User: The target is an SCP2 domain-containing protein from Bacillaceae.

Target sequence: MSVENAFQELQLKMNAQPEGIQRLNAVYQFNLNDDKVYQFAFHEGQVEMAEGEGKSPDCTLQLSDENVLKMIEGNFNTTMAYMTGKLKVKGDIGLALKLQSALEKYQ

Starting nanobody, numbered sequentially along its chain: QLQLVESGGGLVQAGGSMRLSCAASRNIDLYLVGWHRQAPGKQRELVAKIFIGMTMYADSVKGRFTISRDNTKNTVYLQMNSLKVEDTAVYYCAARYYSGDEEYWGQGTQVTVSS

Reply: All the structures and binding effects discussed here are computed predictions, not measurements.

User: Could Y97H, in the binder's CDR3, weaken the interaction with the target?

Reply: Unlikely; it should strengthen it. Both tyrosine and histidine only graze target Tyr82, and binder Tyr98 loses its backbone hydrogen bond to that residue, so the contacts don't explain the gain. Y97H enters the parent sequence, on which new mutations are made.

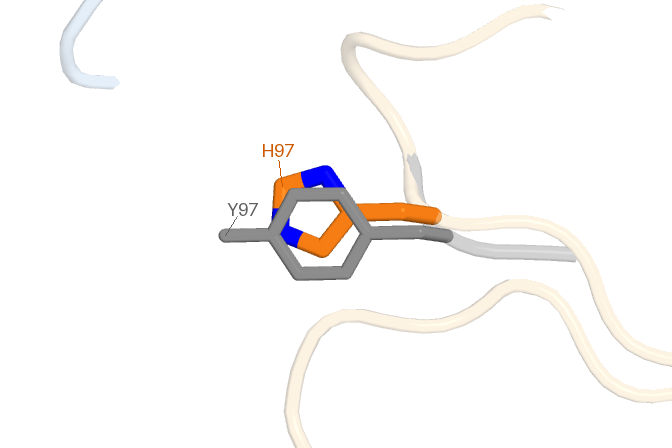
Y97H has no target residue near enough to draw; close-ups show old side chains in gray, new ones in orange and target residues in blue. Each close-up shows one of several predicted models, with close polar atoms joined by dashes; a bond that most other predictions lack is treated as absent in the text.

User: Suppose S99N is introduced into CDR3. What happens to binding?

Reply: It probably weakens. Binder Ser99 just brushes target Val89, whereas asparagine hydrogen-bonds to the backbone of target Gly91. The added bond leaves the loss unexplained, and serine stays.

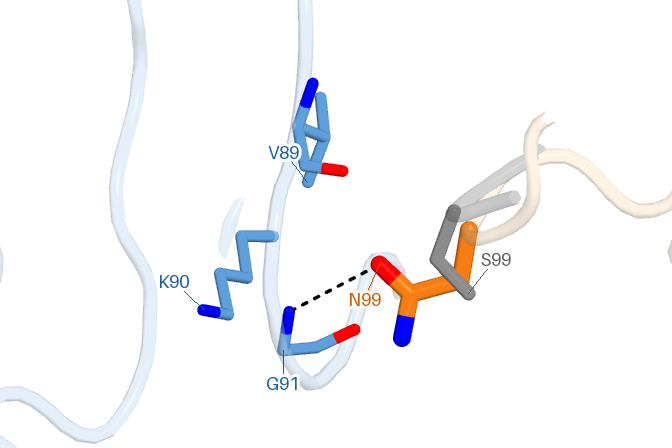
S99N is shown with target Val89, Lys90 and Gly91.

User: Is S99G likely to make the binder stickier?

Reply: No, likely far less sticky, and the design has no reliably modelled binding position. Since serine hardly reaches target Val89, its value may lie in shaping CDR3, which flexible glycine could loosen.

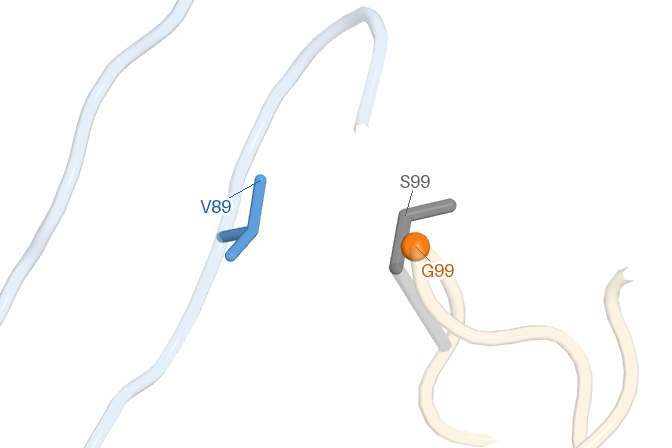
S99G is shown beside target Val89.

User: True or false: K49H, in CDR2, costs the binder some binding.

Reply: True, a large loss is predicted. Binder Lys49 lies against target Met83 and hydrogen-bonds to its backbone. Histidine, shorter and stiffer, may be unable to do both, though its placement is uncertain. Lysine stays.

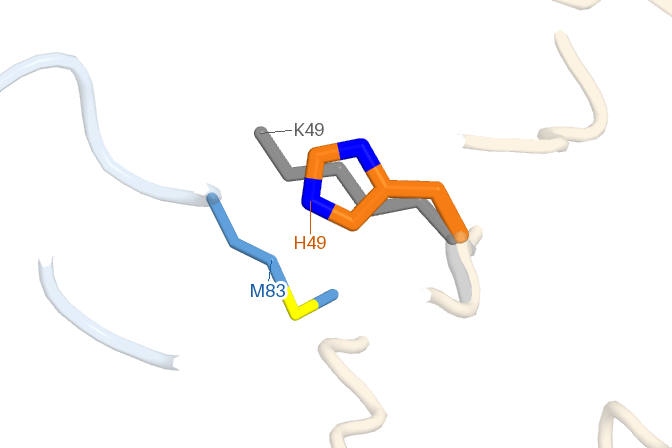
K49H is laid onto the parent's pose beside target Met83.

User: Does H97M make this a better binder?

Reply: No, it is predicted to be a much worse one. Methionine, like histidine, only skims target Tyr82, so direct contacts offer no explanation. The parent sequence keeps His97.

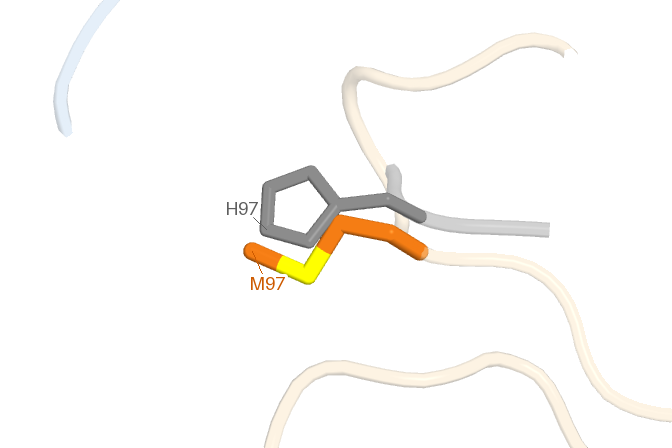
H97M is shown with no target residue close enough to draw.

User: Would the F51Y variant outcompete the parent sequence for the target?

Reply: No, plausibly it would lose badly. Binder Phe51, in CDR2, nestles among target Thr79, Tyr82, Met83 and Ile93. With tyrosine, no convincing complex emerges, perhaps because this largely nonpolar patch has no room or partner for the extra hydroxyl.

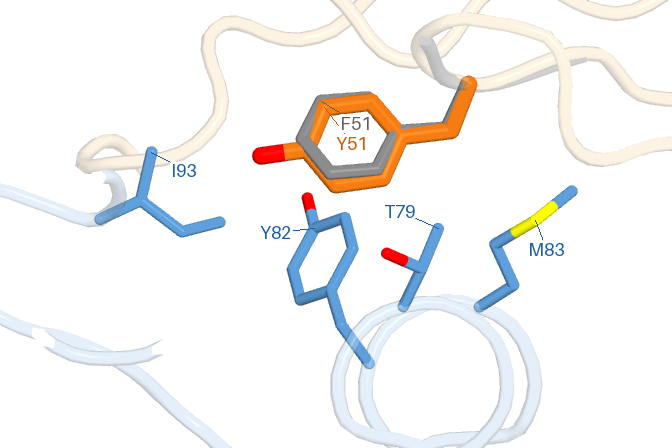
F51Y is laid onto the parent's pose among target Thr79, Tyr82, Met83 and Ile93.

User: Could M54S, in CDR2, weaken the interaction?

Reply: Unlikely; it should strengthen it. Binder Met54 rests on target Thr79, Met80 and Met83. Serine gives up Met83, keeps the other contacts and hydrogen-bonds to target Asn77 and Thr79, while binder Ile52 settles against Thr79. A hydroxyl seems to suit these polar neighbors better than methionine does. M54S is carried forward.

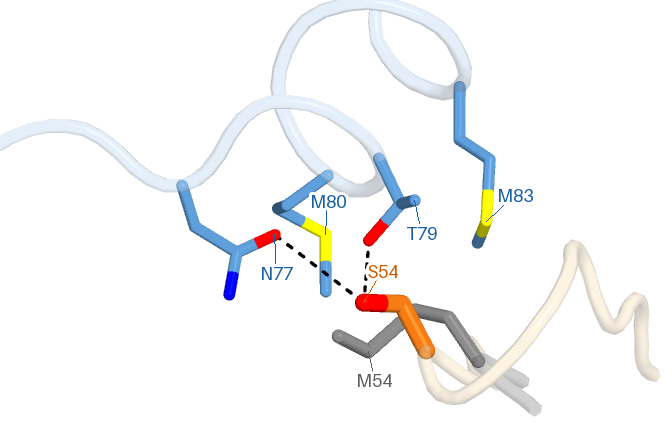
M54S is shown with target Asn77, Thr79, Met80 and Met83.

User: Suppose the binder receives F51L. What happens to its binding?

Reply: It probably weakens sharply, with no dependable bound arrangement. Leucine is still hydrophobic, but may be too small to replace a flat ring spanning target Thr79, Tyr82, Met83 and Ile93.

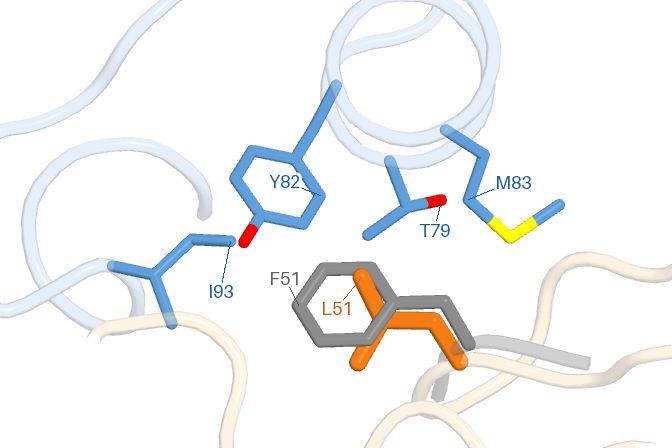
F51L is shown among target Thr79, Tyr82, Met83 and Ile93.

User: Is S54G likely to make the binder stickier?

Reply: No, likely much less sticky, and how it would dock is unclear. Glycine removes the hydroxyl from a residue that hydrogen-bonds to target Asn77 and Thr79. This suggests that serine offers more than small size.

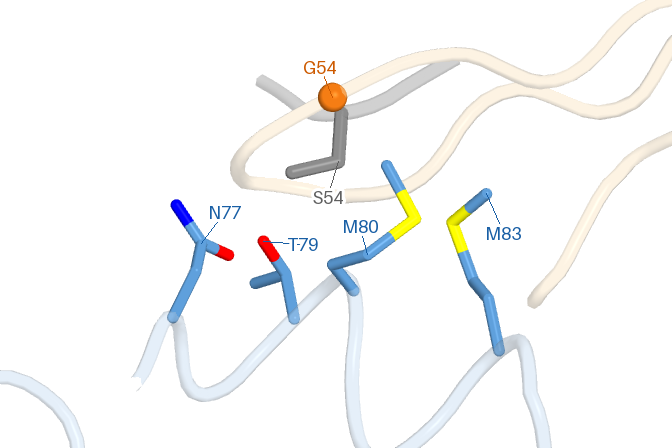
S54G is laid onto the parent's pose near target Asn77, Thr79, Met80 and Met83.

User: True or false: Y98R, in CDR3, costs the binder some binding.

Reply: True, and the expected loss is large. Binder Tyr98 presses against target Tyr82, Val89 and Ile93 and hydrogen-bonds to the target backbone at Gly91 and Ile93. Arginine yields no trustworthy complex; a flexible, charged chain is probably a poor substitute on that nonpolar surface.

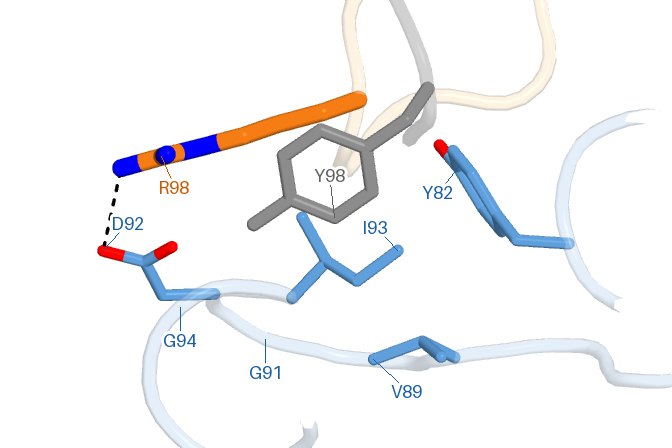
Y98R is shown with target Tyr82, Val89 and Gly91 through Gly94.

User: Does Y98D make this a better binder?

Reply: No, a worse one by prediction. Aspartate keeps the bond to target Gly91 but trades tyrosine's other contacts for target Lys90. Binder Ile52 gains target Leu97, and binder Ser99 gains target Lys88 and a backbone hydrogen bond with Val89. Meanwhile, binder Leu32 and Ser54 lose target Met83 and Met80, respectively. The rearrangement apparently cannot make up for the missing ring.

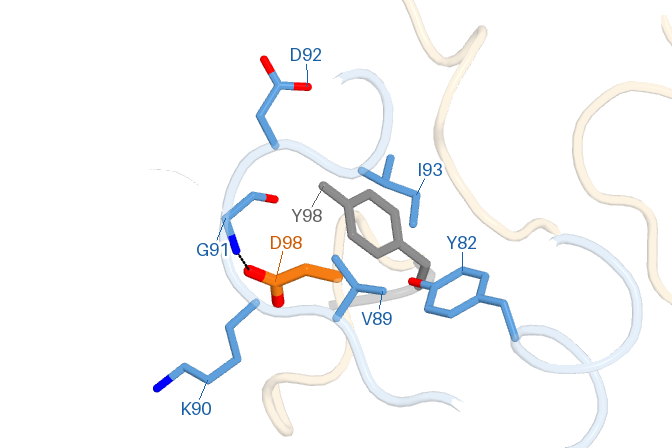
Y98D is shown with target Tyr82 and Val89 through Ile93.

User: Would the Y98Q variant outcompete the parent sequence?

Reply: No, plausibly it would lose. Glutamine preserves the hydrogen bonds to target Gly91 and Ile93, still touches Ile93, and bonds to target Tyr82 through its own backbone. It lacks the ring's packing against Tyr82 and Val89, which suggests that hydrogen bonds alone fall short here. Binder Tyr98 stays.

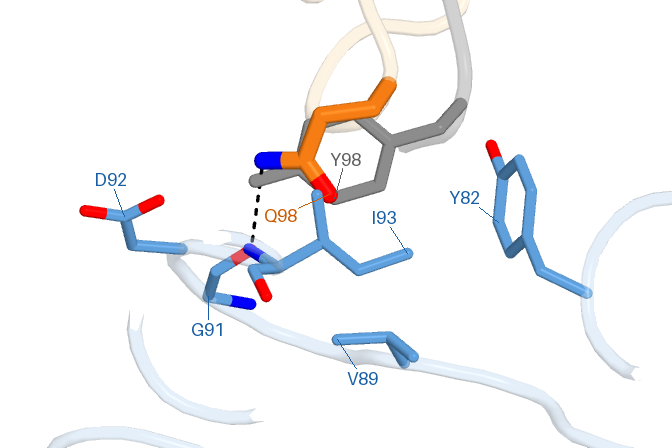
Y98Q is shown with target Tyr82, Val89 and Gly91 through Ile93.

User: With Ser54 now in the binder, could F51Y weaken the interaction?

Reply: Yes, it likely weakens it greatly, again without a credible bound structure. The change at position 54 apparently does nothing to accommodate a hydroxyl where phenylalanine meets target Thr79, Tyr82, Met83 and Ile93.

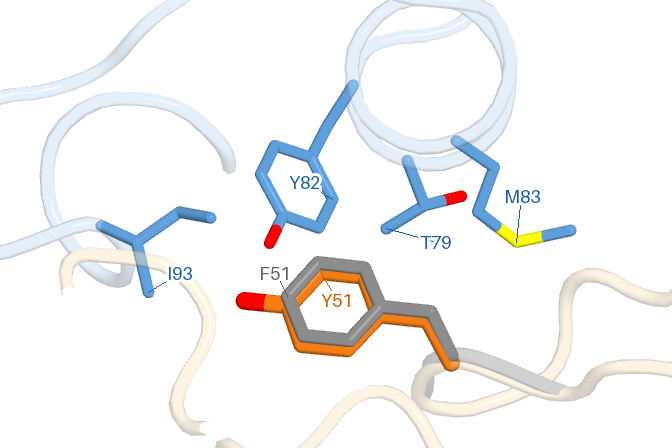
F51Y is overlaid on the parent's pose with target Thr79, Tyr82, Met83 and Ile93.

User: Suppose R96K is introduced into CDR3. What happens to binding?

Reply: It likely improves. Binder Arg96 hydrogen-bonds to target Tyr82, while lysine keeps the positive charge but scarcely reaches that residue. Binder Ser54 also loses contact with target Met80. These losses don't account for the improvement, but R96K joins the parent sequence.

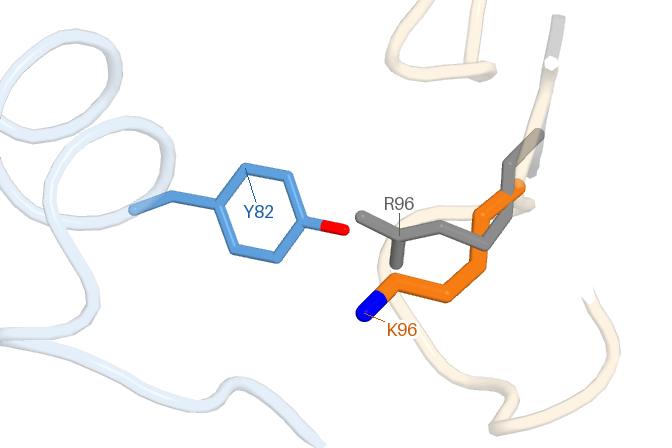
R96K is shown beside target Tyr82.

User: Is S54E likely to make the binder stickier?

Reply: No, likely about unchanged. Serine hydrogen-bonds to target Thr79; glutamate bonds to target Asn77 instead and leans on Thr79 and Met80, while binder Ile52 loses Thr79. The exchanges seem to cancel, and the parent sequence keeps serine.

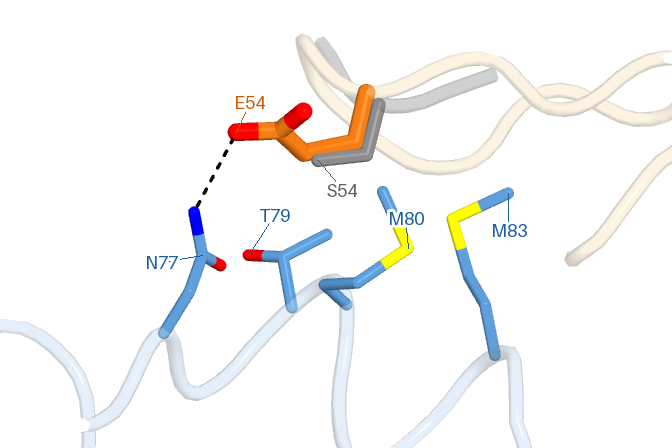
S54E is shown with target Asn77, Thr79, Met80 and Met83.

User: True or false: L32F, in CDR1, costs the binder some binding.

Reply: True, much of it is predicted to go. Binder Leu32 fits against Tyr82 and Met83 on a target helix. The bulkier phenylalanine may crowd that helix, although the design cannot be placed with confidence.

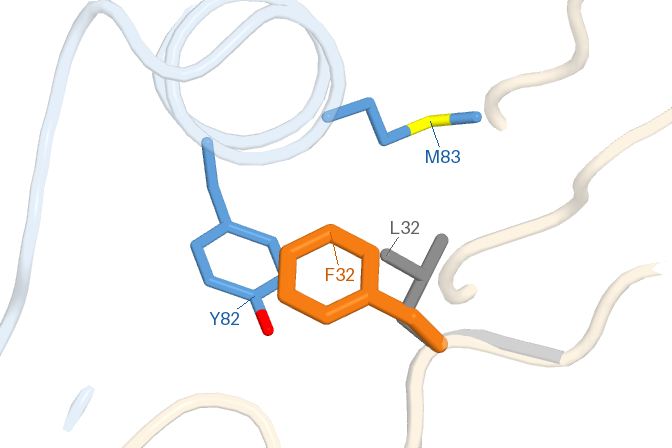
L32F is laid onto the parent's pose beside target Tyr82 and Met83.

User: Does L30I, also in CDR1, make this a better binder?

Reply: Yes, it is expected to. Leucine only grazes target Ile93, whereas isoleucine packs against it, and binder Phe51 loses its own contact there. Branching closer to the backbone may present the nonpolar surface at a better angle. L30I is carried forward.

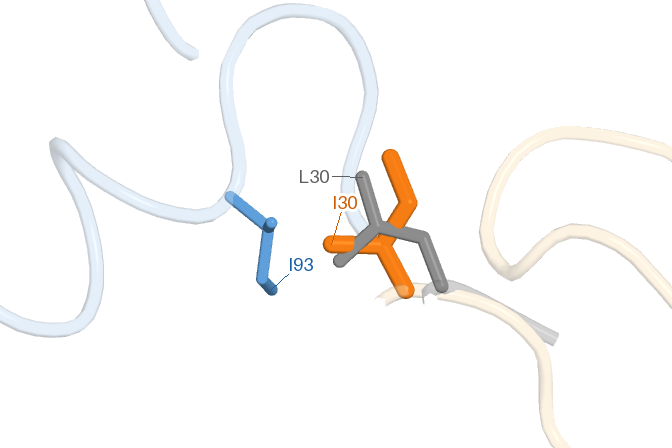
L30I is shown beside target Ile93.

User: Would the S54K variant outcompete the parent sequence?

Reply: No, plausibly it would lose by a wide margin. Lysine lies along target Thr79 and Met80 but lacks serine's hydrogen bond to Thr79, and binder Ile52 loses that residue too. Serine and glutamate both offer a side-chain oxygen, which methionine, glycine and lysine lack, so that may be what this spot prefers.

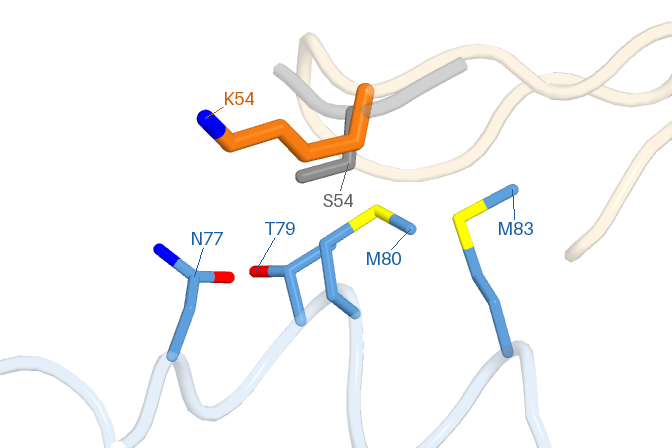
S54K is shown with target Asn77, Thr79, Met80 and Met83.

User: Which design ranks highest overall?

Reply: L30I+M54S+R96K+Y97H, which is predicted to bind far better than the start and has a confidently modelled interface.

Its sequence: QLQLVESGGGLVQAGGSMRLSCAASRNIDIYLVGWHRQAPGKQRELVAKIFIGSTMYADSVKGRFTISRDNTKNTVYLQMNSLKVEDTAVYYCAAKHYSGDEEYWGQGTQVTVSS

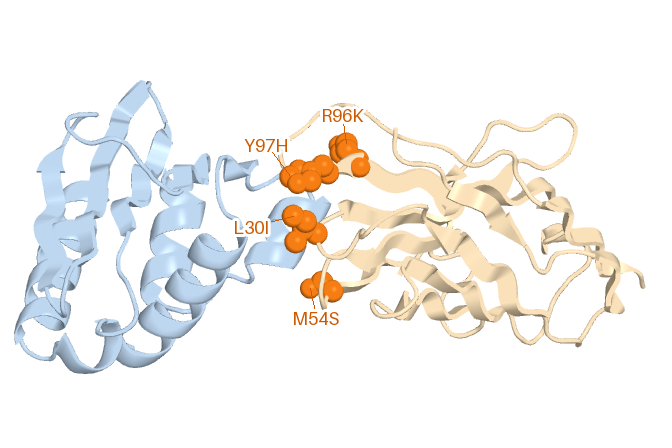
The whole final complex shows the target in pale blue, the binder in pale orange and the side chains that differ from the start as orange spheres.

User: What does this target want from a binder?

Reply: The predictions favor closely fitted nonpolar side chains along the target helix from Thr79 to Thr84, supplied by binder Leu32, Phe51, Ile52 and Met56, with binder Ile30 against target Ile93. Binder Tyr98 combines aromatic packing with hydrogen bonds to the target backbone at Gly91 and Ile93. Binder Lys49 reaches the backbone of target Met83, and position 54 does best with serine or glutamate bonding to target Thr79 or Asn77. Binder Lys96, His97 and Ser99 are also favored, for reasons their contacts don't reveal.

In the binder, the predictions disfavor phenylalanine at 32, histidine at 49, a hydroxylated ring or smaller leucine at 51, glycine or lysine at 54, methionine at 97, asparagine or glycine at 99, and trading the ring at 98 for a charged or amide side chain.